# A minibinder against Aliiglaciecola ElaA

The target was the ElaA protein from Aliiglaciecola, and the sequence used may be one domain of it. The binding site spanned several strands and their neighbouring helices and loops, with a mix of polar, charged and hydrophobic side chains.

Target sequence: MDYCFYSFADLNLSQLYQILRLRQQVFMLEQKSFYEDIDNLDQQAQHLCVISADKQLMAYARLRFIEQLEPKTAYAKIERVVVDPNARGKKLAAKMMDKLLEHAAAEFGITQCSLSAQVDVADFYAKWGFKACGDVYDDGGIDHVDMELRRDI

Starting 66-residue minibinder: QSLEERIKELSKQAIEILEKHGIDYSSLEPSEEYIKLLRKNFYLFNSKDQKVIMKLIVAFKKKMNQ

Predicted complex (target, then binder):
């Protein structure tokens, strides 16, 4: 499995199609989560693709950089974490989390991260030190909670 | 290397990126307006260039907090 990061501009049409197909298959078709998946934020993102030896997309996550006004800094937002049903049970999501945090810190200098976790899997993200913040809310028909990771500088 | 020296080096690289894409800019000096221009056009840039731009934005925001 190759863990590859792409900007939107680095993606070719086949890669973009596979990303959107995987997100649709899992979020909308499997989970019945009906929301605006193609949200005009993919253009601003780094795309983590987990690619098999035969060049199939097996897992994906989106990494965006958000600027804050107070303090004047930036944080990374992890979104659209998805694993192909046929690739589950191989710890791909866990390795993606390692790669996302390393990439944000090492390549972009950004050590603060946030995400919106489905409540049923919030304990998974806690393994990297993410802590729930705020109240549980509905998103696309599934309960979510915001989680934040703040690493000391 | 000082924060100001790093901003100057990153700004020079960011200008080369803007010129590569034919994007007009009004000043060679980093500013909030300059940062907005870089973010507006962020989707055009490859991953290597996006790293330069985000490092500049982070360094500039750090300077603004001083």
């Amino acid at each position: 499995m190759d863990y590859c990061f792409y900007s939107f501009a680095d993606l070719n049409l086949s890669q973009l199609y596979q990303i959107l197909r995987l997100r649709q298959q899992v979020f909308m078709l499997e989970q019945k989560s009906f929301y605006e998946d193609i949200d005009n934020l993919d253009q601003q993102a780094q795309h983590l693709c987990v690619i098999s030896a035969d060049k199939q997309l097996m897992a994906y996550a989106r990494l965006r950089f958000i600027e804050q006004l107070e303090p004047k800094t930036a944080y990374a937002k992890i979104e659209r974490v998805v694993v192909d049903p046929n690739a589950r049970g191989k710890k791909l999501a866990a390795k993606m989390m390692d790669k996302l945090l390393e990439h944000a810190a090492a390549e972009f200098g950004i050590t603060q991260c946030s995400l919106s976790a489905q409540v049923d899997v919030a304990d998974f993200y806690a393994k990297w030190g993410f802590k729930a913040c705020g109240d549980v809310y509905d998103d696309g028909g599934i309960d979510h909670v915001d989680m934040e990771l703040r690493r000391d500088i | 290397q000082s924060l100001e020296e790093r901003i100057k080096e990153l700004s020079k690289q960011a200008i080369e990126i803007l010129e590569k894409h034919g994007i007009d800019y009004s000043s060679l000096e980093p500013s909030e307006e300059y940062i907005k221009l870089l973010r507006k056009n962020f989707y055009l840039f490859n991953s290597k260039d996006q790293k330069v731009i985000m490092k500049l934005i982070v360094a500039f925001k750090k300077k603004m907090n001083q």

All structures and binding outcomes described here were computed, not measured. Each mutant was made from the best design up to that point, called the current lead, and compared with it. Mutations always refer to the binder.

## Helices 2 and 3

The first mutation was Ile57Leu, at a helix 3 residue that rested against target Glu67. Predicted binding was far weaker, and the starting design remained the current lead. The mutant could not be placed reliably on the target. Leucine matches isoleucine in size, so the position of the branch may have mattered.

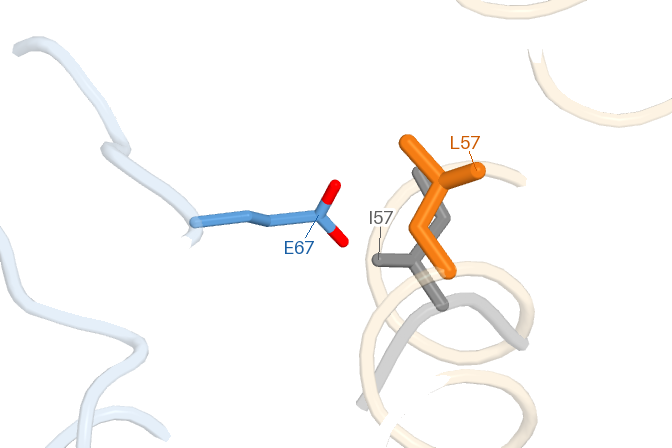
Ile57Leu beside target Glu67, with the old side chain in gray, the new one in orange and target residues in blue. Only one of the repeated predictions is pictured each time, with dashes for its possible hydrogen bonds; the text counts only contacts that most of the models share.

Phe42Tyr added a hydroxyl to a helix 2 ring that lay against target Gln44. This mutant was a much poorer predicted binder and was dropped. It had no dependable binding mode, perhaps because the hydroxyl found neither room nor a hydrogen-bond partner.

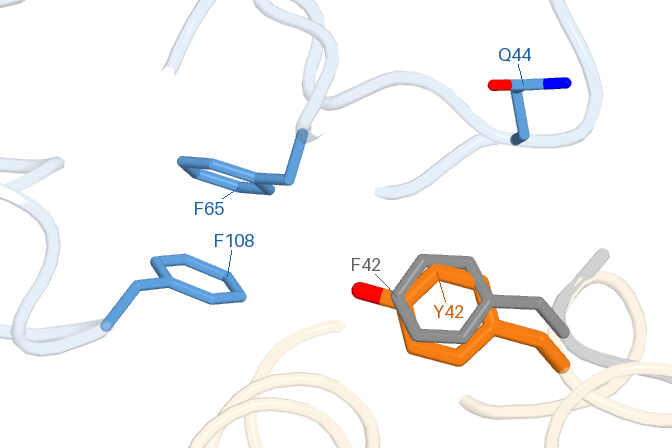
Phe42Tyr with target Gln44, Phe65 and Phe108.

In helix 3, Lys55Arg replaced a lysine that only grazed target Glu107 and Phe108. Predicted binding was stronger, and the mutant became the current lead. The arginine hydrogen-bonded to the backbone of target Ala106 and Glu107 and leaned on Phe108. Its broad guanidinium group probably suited the exposed carbonyls at the end of that target helix better than lysine's single amine.

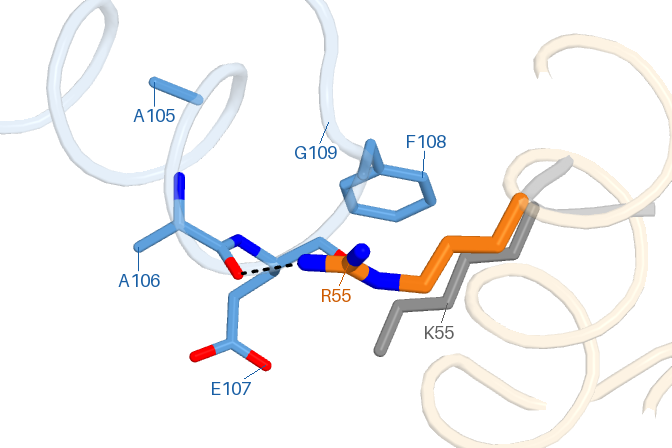
Lys55Arg beside the target stretch from Ala105 to Gly109.

## Helix 2 and the adjoining loop

Phe45Asp changed a loop residue whose backbone hydrogen-bonded to target Ser7. The result was a large predicted loss, and the mutation was discarded. No trustworthy complex emerged. Aspartate can make the same backbone bond, so the lost hydrophobic bulk or the added charge was the likelier cause.

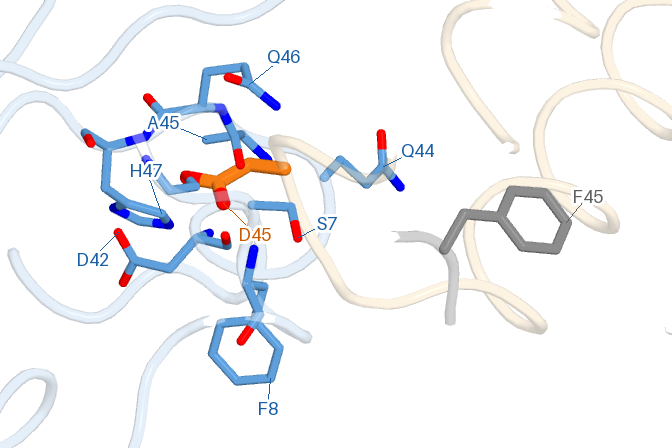
Phe45Asp laid onto the earlier design's pose, with target residues including Tyr6, Ser7, Phe8, Gln44 and Gln46.

Phe42Leu exchanged the ring that met target Gln44 for a branched aliphatic side chain. The mutant was predicted to bind far more weakly and was not kept. Its placement on the target was uncertain. Together with the tyrosine result, this suggested that the position needed a flat ring with no polar tip.

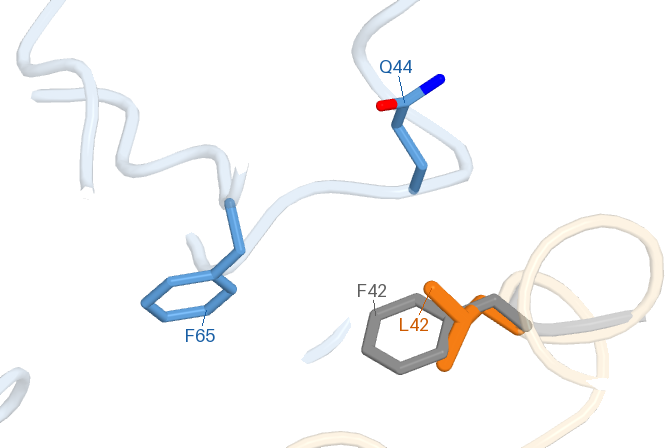
Phe42Leu with target Gln44 and Phe65.

One residue along, Tyr43Val shortened a side chain that lay against target Gln43. Predicted binding fell sharply, so the tyrosine stayed. No well-defined complex was obtained, and valine's short reach and modest helix propensity could both have contributed.

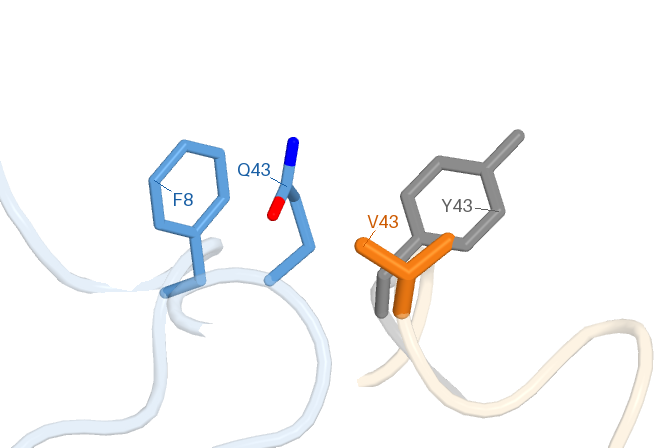
Tyr43Val with target Phe8 and Gln43.

Tyr43Arg put a long, charged side chain at the same contact with target Gln43. It too gave a large predicted loss and was set aside. The arginine still touched target Gln43, and binder Lys61 gained a salt bridge to target Glu67, so the contacts did not explain the loss. Both replacements at position 43 removed the aromatic ring, which may have been the important feature.

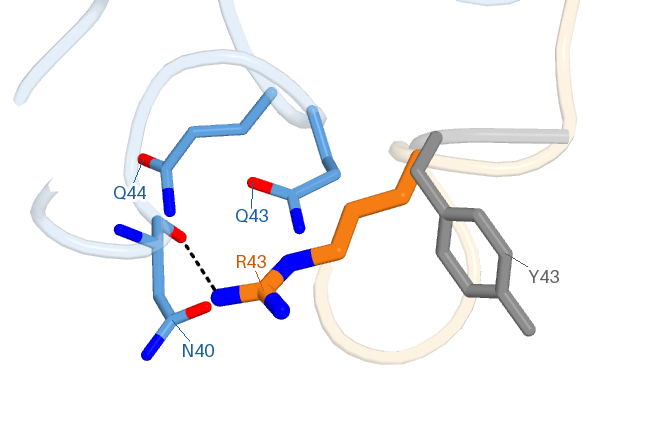
Tyr43Arg with target Asn40, Gln43 and Gln44.

Arg39Ile replaced a helix 2 arginine that hydrogen-bonded to the backbone of target Phe65 and lay along target Glu67, forming a salt bridge with it. Predicted binding was weaker, and the current lead stood. Isoleucine still touched Glu67 but made neither polar interaction, which probably accounted for the loss. Elsewhere, binder Phe42 reached target Phe65 and binder Lys61 formed a salt bridge with target Glu67, while binder Ile57 lost contact with that glutamate.

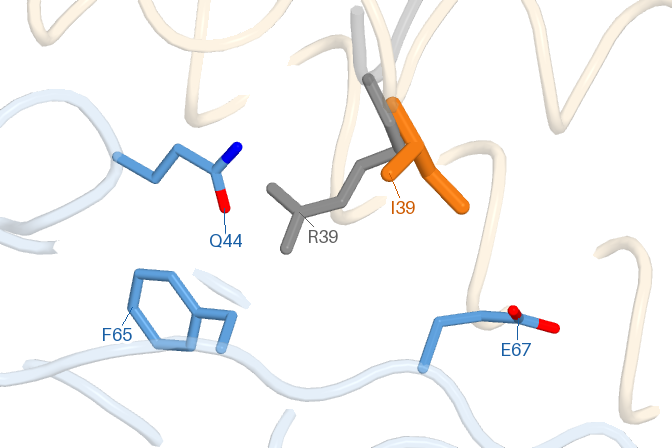
Arg39Ile with target Gln44, Phe65 and Glu67.

## The middle of helix 3

Val58Ala trimmed a side chain that sat against target Ile110. The mutant was a far poorer predicted binder and was abandoned. It had no reliable position on the target, plausibly because alanine was too small to maintain the hydrophobic contact.

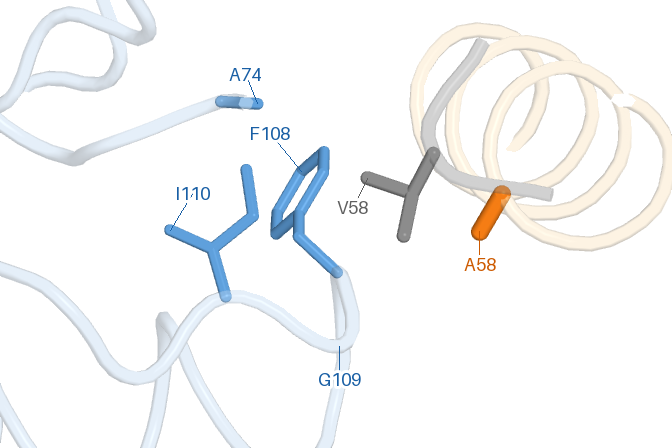
Val58Ala with target Ala74, Phe108, Gly109 and Ile110.

Val58Glu placed an acid where the valine had met target Ile110. Predicted binding was again much weaker, and valine was retained. The binder adopted a different pose, in which the glutamate had no consistent contact with the target. The cost of burying a charge against a nonpolar surface may have driven the shift.

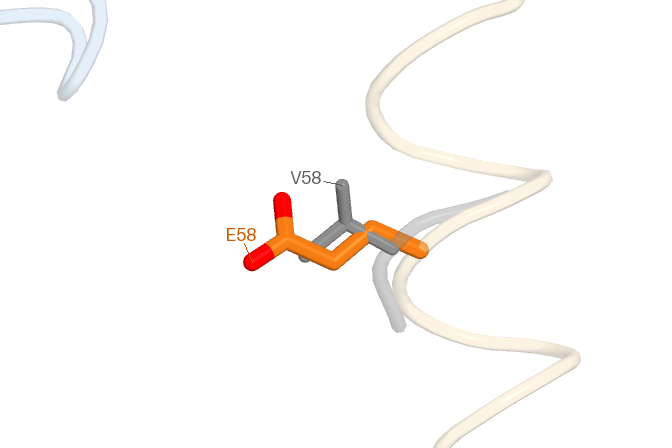
Val58Glu with the old binder laid onto the new pose and no target residue near enough to draw.

## The junction of helix 2 and the loop

Leu44Tyr enlarged a helix 2 residue that only brushed target Ala9. A large predicted loss followed, and the mutation was not carried forward. The tyrosine touched Ala9 just as lightly, so the contacts offered no explanation.

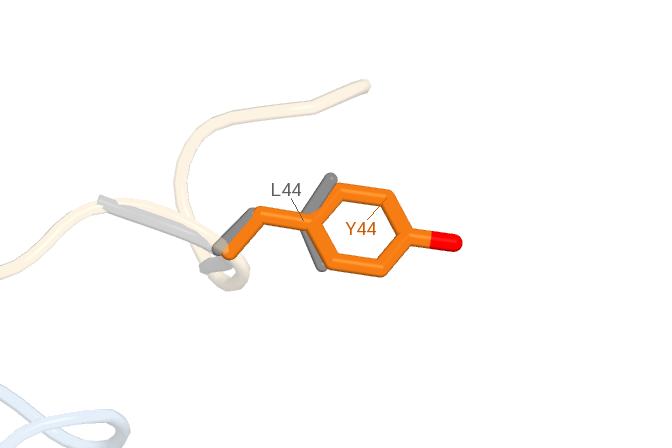
Leu44Tyr, with no target residue close enough to be shown.

In the loop, Asn46Val altered a residue in marginal contact with target Ser7, Ala9 and Asp10. Predicted binding was about the same, and the current lead kept its asparagine. Valine settled against target Asp10, but a nonpolar contact with an acidic residue apparently added little.

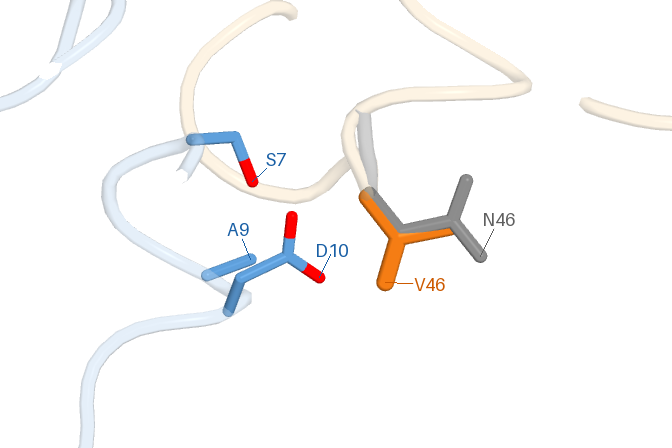
Asn46Val with target Ser7, Ala9 and Asp10.

## The two ends of helix 3

Lys61Leu removed the charge from a side chain lying against target Glu67, Lys72 and Thr73. The mutant was predicted to bind more tightly and became the current lead, now Lys55Arg/Lys61Leu. Leucine kept those contacts and added target Ala74, while binder Glu32 came against target Leu69. A compact hydrophobic group probably fitted better here, and it may also have relieved repulsion from target Lys72.

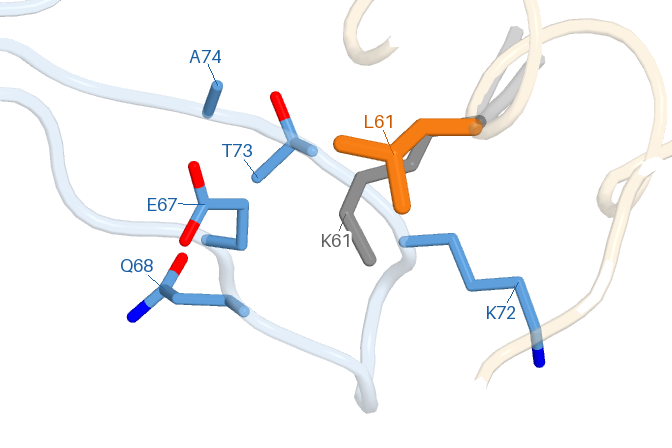
Lys61Leu with target Glu67, Gln68, Lys72, Thr73 and Ala74.

At the start of the helix, Ser47Met replaced a serine that hydrogen-bonded to target Gln46 and, through its backbone, to target Ser7 and Asp10. This brought a predicted gain, and the mutation joined the current lead. Methionine preserved the backbone bonds and traded the Gln46 hydrogen bond for packing against target Phe5, Tyr6 and Gln46. The extra buried surface likely outweighed the lost bond. Binder Arg55 also gained a salt bridge to target Glu107 and gave up its bond to the backbone of target Ala106.

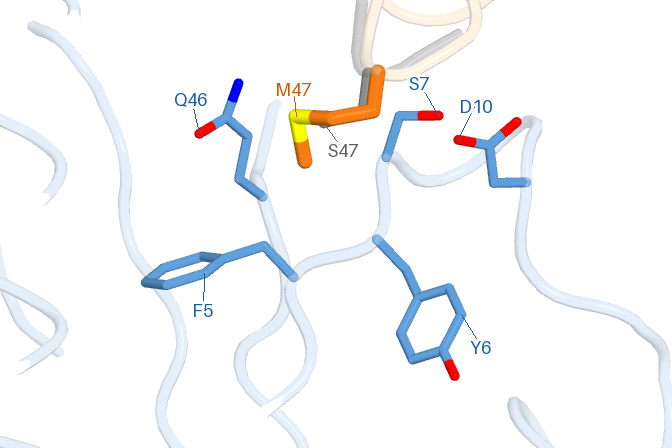
Ser47Met with target Phe5, Tyr6, Ser7, Asp10 and Gln46.

## Backbone contacts around the interface

Phe45Leu returned to the loop residue whose backbone bonded to target Ser7. Predicted binding was essentially unchanged, and phenylalanine stayed in the current lead. The backbone bond persisted. Set beside the aspartate result, this suggested that the position needed hydrophobic character but not necessarily a ring.

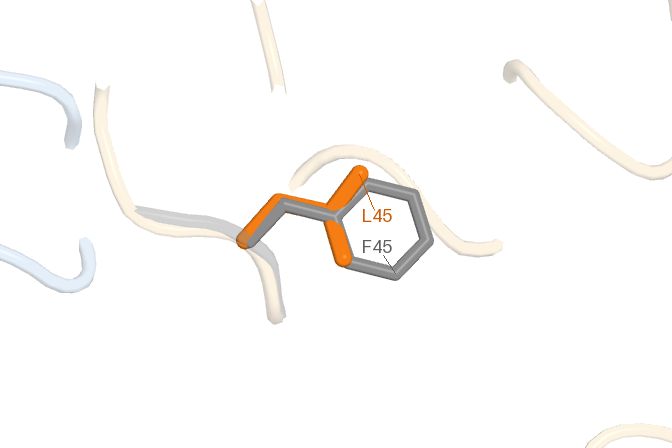
Phe45Leu, with no target residue within drawing distance.

Near the binder's C terminus, Asn65Gln lengthened an amide side chain that touched target Lys72 and hydrogen-bonded to its backbone. There was no clear predicted gain or loss, so the mutation was not adopted. Glutamine made the same contacts, and the target loop seemed to accommodate either length.

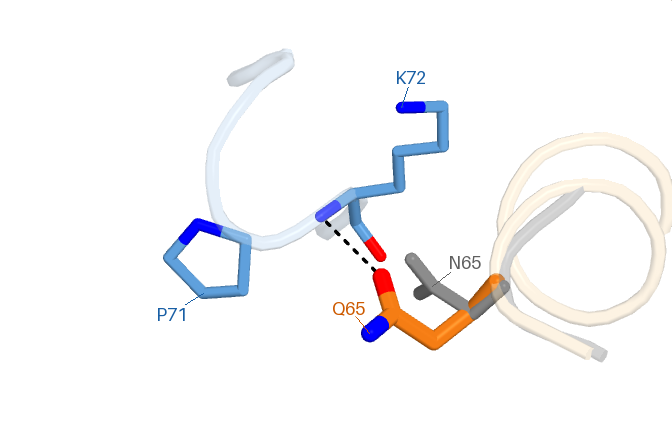
Asn65Gln with target Pro71 and Lys72.

Arg39Leu removed the arginine that bonded to the backbone of target Phe65 and paired with target Glu67. The mutant was a poorer predicted binder, leaving the current lead in place. Leucine kept only the packing against Glu67, and binder Ile57 again lost touch with that residue. Because helix-friendly leucine fell short as isoleucine had, the missing polar interactions were the likely cause.

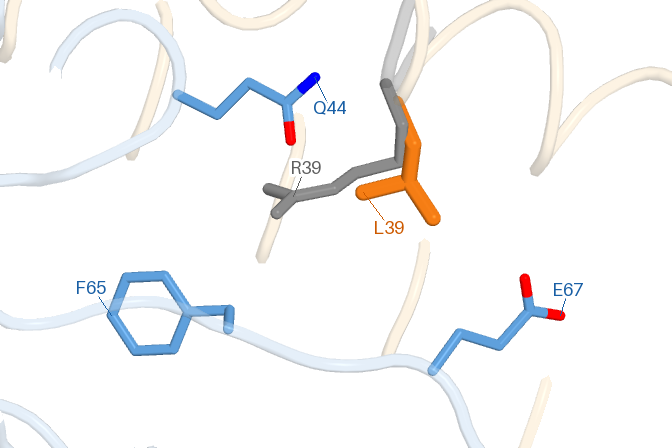
Arg39Leu with target Gln44, Phe65 and Glu67.

## The whole interface

The best design overall was Ser47Met/Lys55Arg/Lys61Leu, with all its mutations in helix 3. It was a far better predicted binder than the starting design, and its interface was modelled with confidence.

Final sequence: QSLEERIKELSKQAIEILEKHGIDYSSLEPSEEYIKLLRKNFYLFNMKDQKVIMRLIVAFLKKMNQ

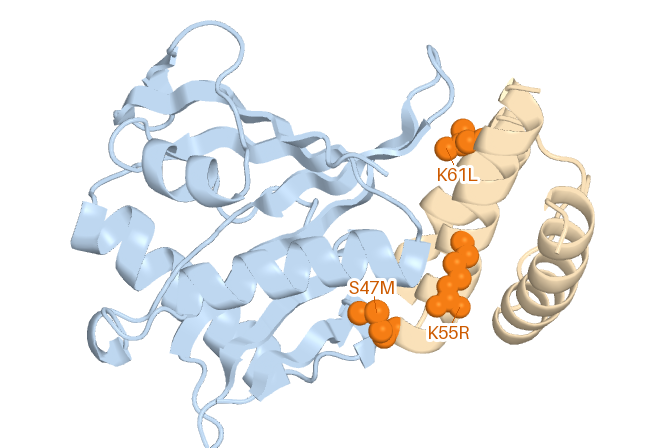
The final complex, with the target in pale blue, the binder in pale orange and the side chains that differ from the start as orange spheres.

Against this target, the predictions favored hydrophobic side chains of the appropriate shape along binder helix 3: methionine at 47 against target Phe5, Tyr6 and Gln46, isoleucine at 57 against target Glu67, valine at 58 against target Ile110, and leucine at 61 reaching target Ala74. They favored arginine at binder positions 39 and 55, where it could both hydrogen-bond to the target backbone and pair with a target glutamate, Glu67 and Glu107 respectively. Binder Phe42 and Tyr43 were the preferred partners for target Gln44 and Gln43. Binder position 45 accepted phenylalanine or leucine, 46 accepted asparagine or valine, and 65 accepted either amide. Binder Gln50, Lys51, Met54 and Met64 also made contacts but were never varied.

The predictions disfavored acids at binder positions 45 and 58, alanine at 58, aliphatic replacements for Arg39, loss of the ring at 42 or 43, and tyrosine at 44. Even the conservative Ile57Leu and Phe42Tyr carried large predicted losses, so at those positions the predictions favored keeping the exact side-chain shape.